# Nanobody mutations against a GatB/YqeY domain

A loop methionine, flexible and hydrophobic, stands out at this site on a GatB/YqeY domain-containing protein from Candidatus Uhrbacteria. Helices supply most of the surrounding surface, and the binder is a nanobody. All structures and binding effects here are predictions and may be mistaken.

Target sequence: MRLLRTALKNKQIDLMRELTEEDVLAVIRSQIKQSKDSIESFESANRNDLADKVKGELIFLERYLPAEMSDEDLEKTVREALALAGISAKVDMGRAMGAVMKAVAGKANGARVKAAVEHALE

Starting nanobody: QVQLVETGGGLVQAGGSLRLSCVASGGTFSPDSMGWFRQAPGKERDFVAGIEIKKGNPYYQDSVKGRFTISRDNAKNTVYLQMNSLKPEDTAVYYCKAVFLYGGYAEFYDDVWGRGTLVTVSS

Backbone model:
Amino acid sequence: MRLLRTALKNKQIDLMRELTEEDVLAVIRSQIKQSKDSIESFESANRNDLADKVKGELIFLERYLPAEMSDEDLEKTVREALALAGISAKVDMGRAMGAVMKAVAGKANGARVKAAVEHALE
Amino acid sequence: QVQLVETGGGLVQAGGSLRLSCVASGGTFSPDSMGWFRQAPGKERDFVAGIEIKKGNPYYQDSVKGRFTISRDNAKNTVYLQMNSLKPEDTAVYYCKAVFLYGGYAEFYDDVWGRGTLVTVSS
Repeated sequence: MRLLRTALKNKQIDLMRELTEEDVLAVIRSQIKQSKDSIESFESANRNDLADKVKGELIFLERYLPAEMSDEDLEKTVREALALAGISAKVDMGRAMGAVMKAVAGKANGARVKAAVEHALE
Repeated sequence: QVQLVETGGGLVQAGGSLRLSCVASGGTFSPDSMGWFRQAPGKERDFVAGIEIKKGNPYYQDSVKGRFTISRDNAKNTVYLQMNSLKPEDTAVYYCKAVFLYGGYAEFYDDVWGRGTLVTVSS
């Protein structure tokens, strides 16, 4: 878990603030993505010893995430949250992300949310 | 577009004090946090101090804790770094940074950097 602790410290420095629970989940999601990329890289280099170590860490990290929201549920949640908040323009992107991230309650990462919000505000 | 302008750098003797200022202008939002990084010749840029703009919570690198104080004046969109008991190893270009979070969430944010102000501490 040294890599997770380092990632959390670096995020706190980058943001210059105390991490919220949602910030910690975002870092964990980023670590999971990085671990999956590393596994693919190690396997392609025939370093299954290193890949297996990363797979073990990945299983631990995945325990802490809520179940992912489906694309259909995400789109619905985005449109409902934007409608409730009265947001229809990309100039309001900050307000839009705030409303939608609250509504998804950690069941979708920020990249998925941002893409869905951008699509909804076209 | 937000611009950050640092002032207050200069030459000072060891043991002396300087106060840096960073003014944020040109944006439609206040930053979520602001702070200072520094880069000594031949070194990577290093965190010095940061402050949450709304709550006012400060954060310090261990090497400056007790000597430097960060503060903000939200009416002026300005953050200050009071640097006391300066040492030659504090010599660096000091850069202001502002962070803007999408909806308050860390997964997507923008940052803006100033041009820097030189601080030289002579022994």

Numbering runs sequentially along each chain, with no antibody scheme. Mutations are always in the binder, and each design is compared with the running best, initially the starting nanobody.

## E52D and K97E

Q: What do E52D in CDR2 and K97E in CDR3 do?

A: They are expected to reduce affinity. E52 and K97 hydrogen-bond to the backbone of target E18 and D14, respectively, and the variant has no reliable pose. Shorter reach or reversed charge could be responsible.

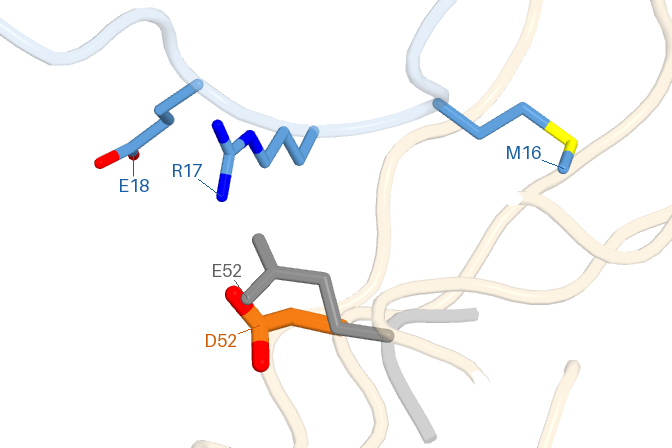
E52D near target M16, R17 and E18, with the old side chain gray, the new one orange and target residues blue. Each close-up shows one of several predicted models, with close polar atoms joined by dashes; the text follows the consensus of the predictions, so the two can differ.

## Y102E and Y105H

Q: How does CDR3 take Y102E and Y105H?

A: Affinity is expected to fall. Y102 lies against target M97, while Y105 meets target M101 and E22. No convincing pose remains, perhaps because more polar side chains suit the methionines poorly.

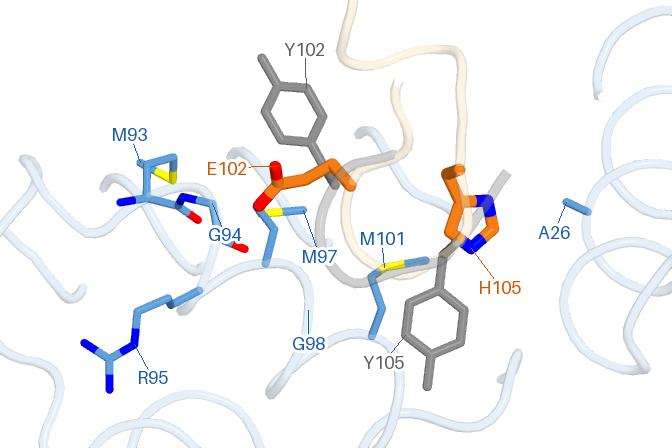
Y102E and Y105H near target M93, M97 and M101.

## A106K

Q: What follows from A106K in CDR3?

A: Predicted affinity is about the same, and the running best stays. Alanine contacts target L15 and D23, whereas lysine only grazes target E22 and D23 despite their opposite charge. Binder D32 gains a salt bridge to target R17.

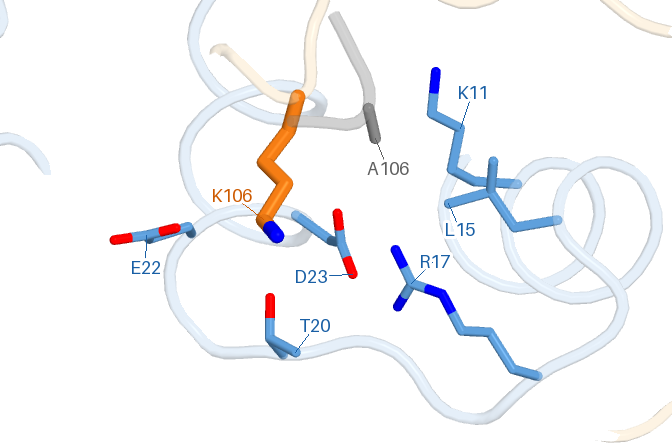
A106K near target L15, E22 and D23.

## D110Y

Q: Does D110Y in CDR3 matter?

A: It is expected to enhance affinity and is carried forward. Neither side chain steadily touches the target, so direct contacts do not explain this. Elsewhere, binder D32 pairs with target R17, and binder Y59 hydrogen-bonds to target Q12.

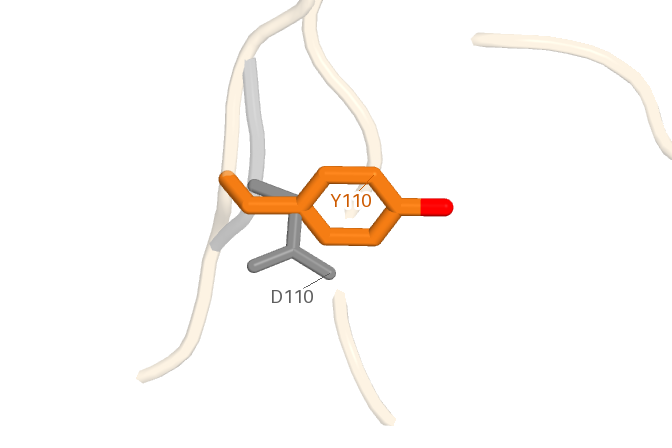
D110Y, with the old binder laid onto the new pose and no target residue close enough to draw.

## Y105W and A106S

Q: What about Y105W and A106S in CDR3?

A: This pair is expected to enhance affinity and joins the running best. Y105 rests on target M101 in the preceding design, whereas tryptophan spans target M97, M101, G110 and V113 and hydrogen-bonds to the M97 backbone. Serine keeps a backbone bond to target K11 and adds a hydrogen bond to target D23. Broader hydrophobic cover and the new hydroxyl may both help.

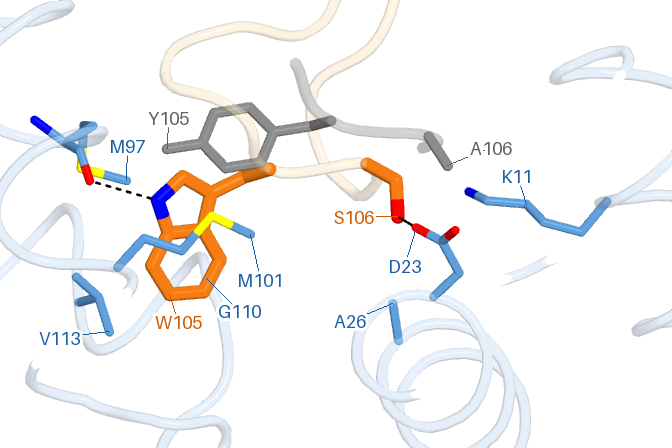
Y105W and A106S among target K11, D23, M97, M101 and V113.

## E107Y

Q: How does E107Y in CDR3 fare?

A: A reduction in affinity is expected. Glutamate touches target A26 and hydrogen-bonds to the backbone of target G110, while tyrosine merely leans on that glycine. The lost bond may explain the decline.

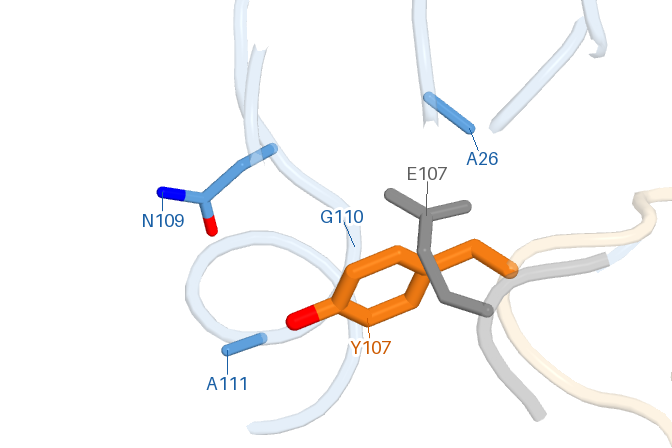
E107Y near target A26 and G110.

## G35R

Q: What happens with G35R in CDR1?

A: It is expected to reduce affinity sharply. Glycine just brushes target M16, and arginine yields no dependable pose. There is probably too little room for a long, charged side chain.

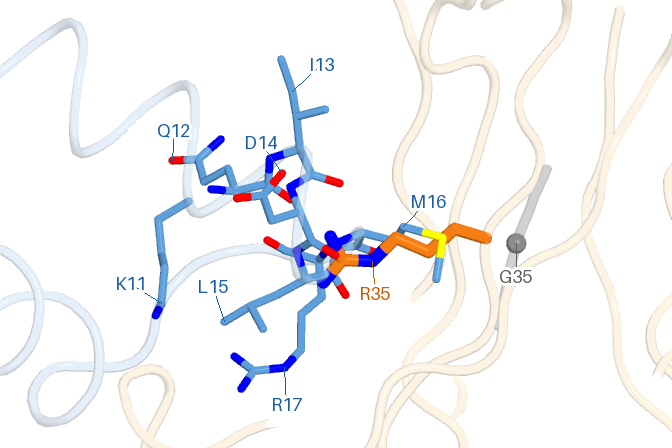
G35R laid onto the earlier pose, near target L15, M16 and R17.

## S33R, G50A and Y109F

Q: What comes of S33R in CDR1, G50A in CDR2 and Y109F in CDR3?

A: Together they are expected to enhance affinity, and all three are kept. Arginine moves the hydrogen bond from the backbone of target L15 to that of M16 and lies along M16 and R17. Alanine firms up a faint contact with target M16. Phenylalanine gives up a hydrogen bond to target D14 but packs against D14 and L15. Closer packing may outweigh the loss of binder D32 and E52 contacts with target R17, though no single mutation can be credited.

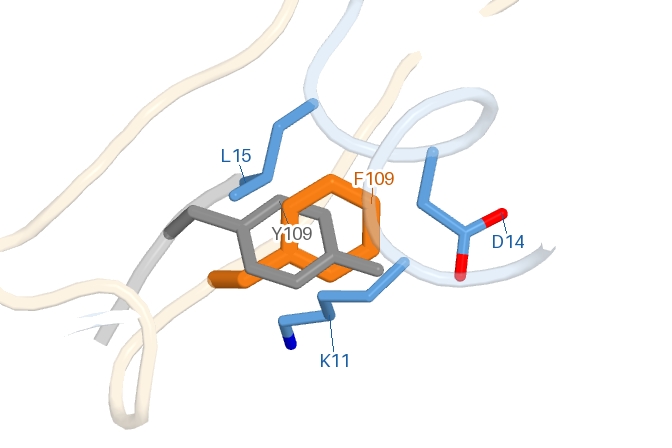
Y109F beside target K11, D14 and L15.

## F109E

Q: What does F109E do in CDR3?

A: Expected affinity drops steeply, and no reliable pose emerges. The ring's contacts with target D14 and L15 give way to a carboxylate, which probably suits neither an acid nor a leucine.

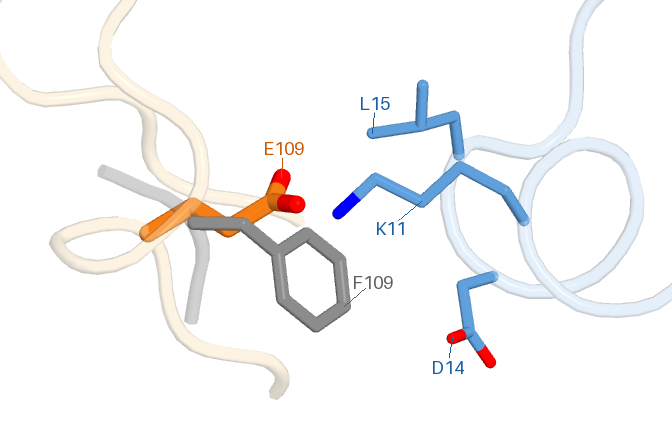
F109E laid onto the earlier pose, beside target K11, D14 and L15.

## R33T and F108L

Q: How do R33T in CDR1 and F108L in CDR3 compare?

A: They are expected to reduce affinity. Threonine returns the hydrogen bond to the backbone of target L15. Leucine keeps target G110 but loses M97 and K114, suggesting that it covers less than the ring.

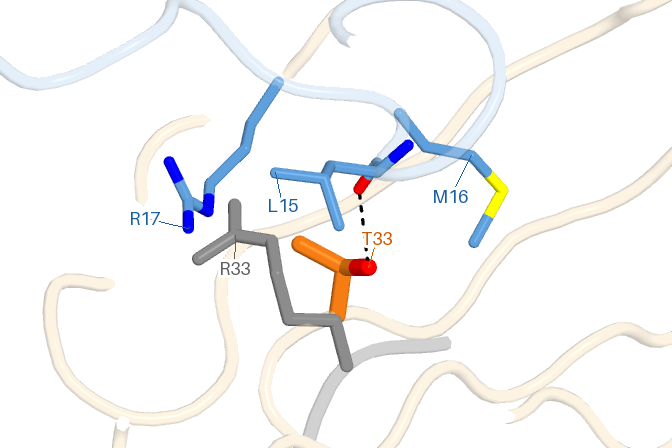
R33T near target L15, M16 and R17.

## P31A, R33T and E52W

Q: What if P31A and R33T in CDR1 accompany E52W in CDR2?

A: A large reduction in affinity is expected. Position 31 makes no lasting contact either way, and threonine again bonds to target L15. Tryptophan gains target R17 and T20, but binder F37 and F47 lose target I13 and M16, respectively, which may matter more.

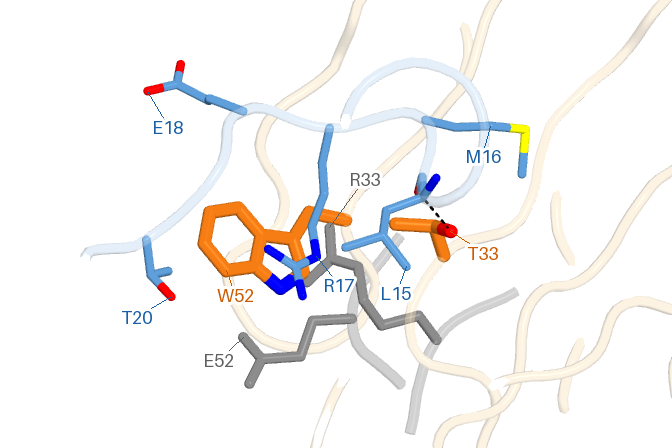
R33T and E52W near target M16, R17 and T20.

## E107D and F108V

Q: What do E107D and F108V do in CDR3?

A: They are expected to reduce affinity greatly, with no trustworthy pose. Aspartate may fall short of the target G110 backbone, and valine may be too small to span target M97 and K114.

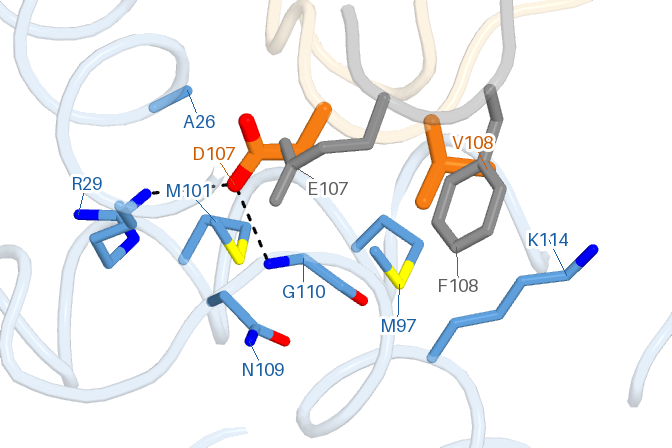
E107D and F108V near target A26, M97, G110 and K114.

## A50G, E52W and F109E

Q: How do A50G and E52W in CDR2 combine with F109E in CDR3?

A: Expected affinity is much lower, and the pose is uncertain. Glycine removes the methyl against target M16, while tryptophan replaces a residue with no steady contact. F109E, already damaging alone, could suffice to explain this.

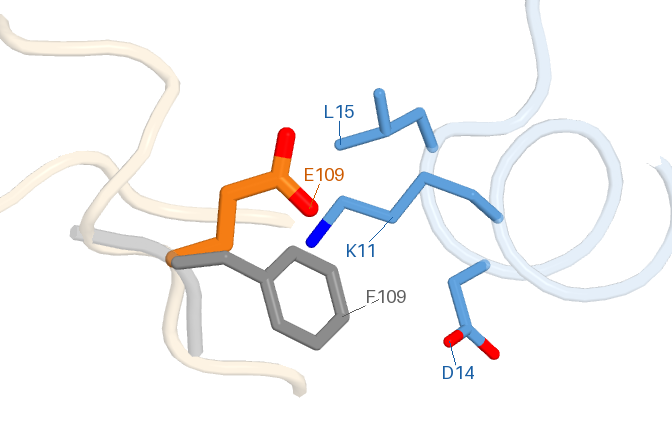
F109E laid onto the earlier pose, near target D14 and L15.

## R33T, Y59D and F109Y

Q: What follows R33T in CDR1, Y59D in CDR2 and F109Y in CDR3?

A: The trio is expected to reduce affinity markedly. Aspartate loses the tyrosine's hydrogen bond to target Q12 and its packing across M16, R17 and E18. Threonine again bonds to target L15. Y109 regains a hydrogen bond to target D14, apparently too little to compensate.

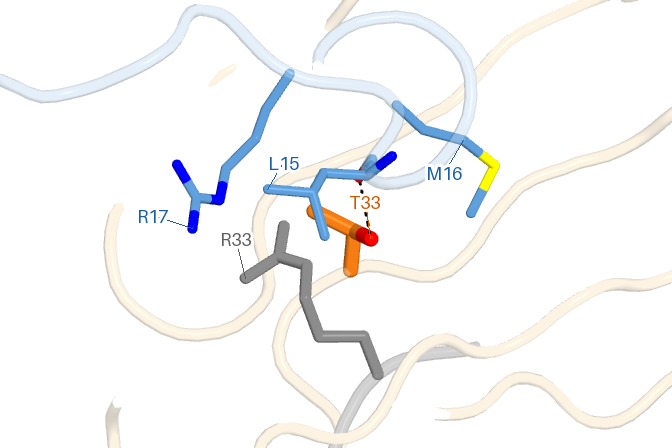
R33T beside target L15, M16 and R17.

## R33N, W105Y and F108I

Q: What about R33N in CDR1 with W105Y and F108I in CDR3?

A: A steep fall in affinity is expected, and no credible pose appears. All three side chains shrink, which may weaken packing at target M16 and M97 at once.

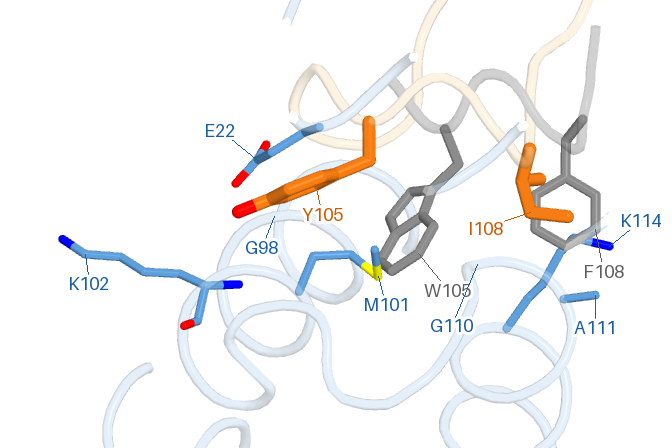
W105Y and F108I near target M101, G110 and K114.

## R33Y, L101F and G103R

Q: How does R33Y in CDR1 fare with L101F and G103R in CDR3?

A: The combination is expected to reduce affinity heavily, leaving no settled pose. The arginine bonded to target M16 is replaced. L101 only skims target L15 and R17, and G103 skims the helix around target M97, so added bulk may crowd either spot.

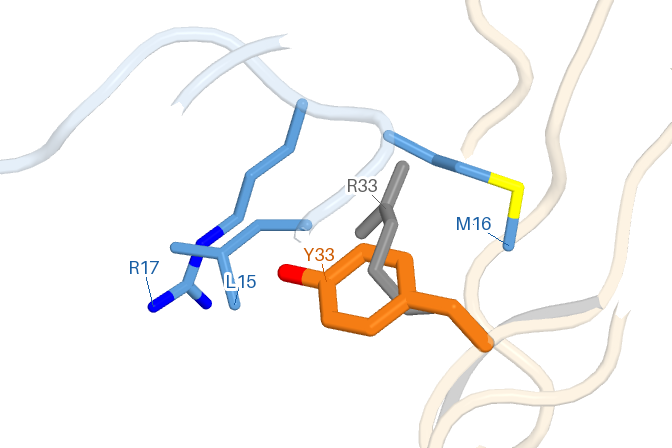
R33Y laid onto the earlier pose, near target L15, M16 and R17.

## R33T

Q: What does R33T in CDR1 do alone?

A: It is expected to reduce affinity substantially. Threonine still touches target M16 and R17 but bonds to the L15 backbone. Binder F37 loses target I13, and binder Y59 loses target Q12 and M16, although binder D32 regains its salt bridge. Arginine may therefore help seat its neighbours. The contacts do not explain why the decline is milder alongside F108L.

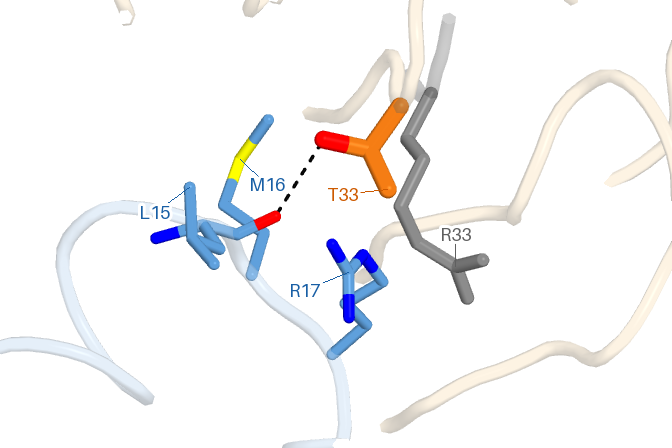
R33T against target L15, M16 and R17.

## What this target wants

The best design overall carries S33R, G50A, Y105W, A106S, Y109F and D110Y. It is expected to enhance affinity greatly over the start, with a moderately confident modelled interface.

Final nanobody: QVQLVETGGGLVQAGGSLRLSCVASGGTFSPDRMGWFRQAPGKERDFVAAIEIKKGNPYYQDSVKGRFTISRDNAKNTVYLQMNSLKPEDTAVYYCKAVFLYGGWSEFFYDVWGRGTLVTVSS

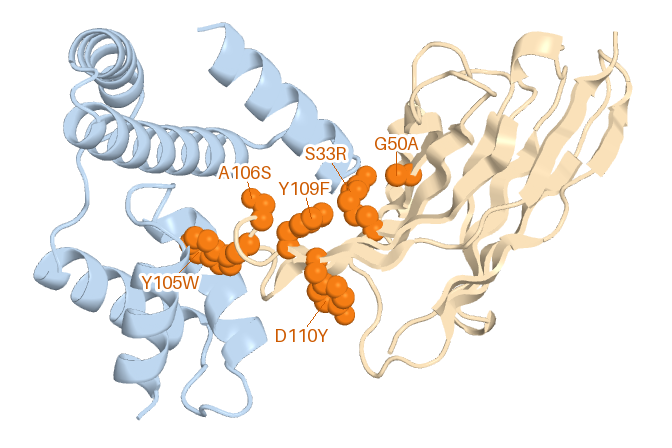
The final complex, with the target pale blue, the binder pale orange and side chains that differ from the start as orange spheres.

The predictions favor enclosing target M16 with binder R33, F37, F47, A50, Y59, K97 and V99. Arginine is preferred to threonine at 33, and small residues appear to suit 35 and 50.

They also favor aromatic Y102, W105 and F108 on the binder against the helical patch around target M97. Binder S106 offers a hydroxyl to target D23, E107 reaches the target G110 backbone, and F109 covers target L15. Tyrosine is favored at binder position 110, for unclear reasons.

The predictions argue against arginine at binder position 35, glutamate at 109 and tyrosine at 107. Smaller side chains at 108 and acids at 59, 97 or 102 also look unfavorable, though these appear only in combinations. The salt bridge from binder D32 to target R17 is a poor guide, since it occurs with both higher and lower predicted affinity.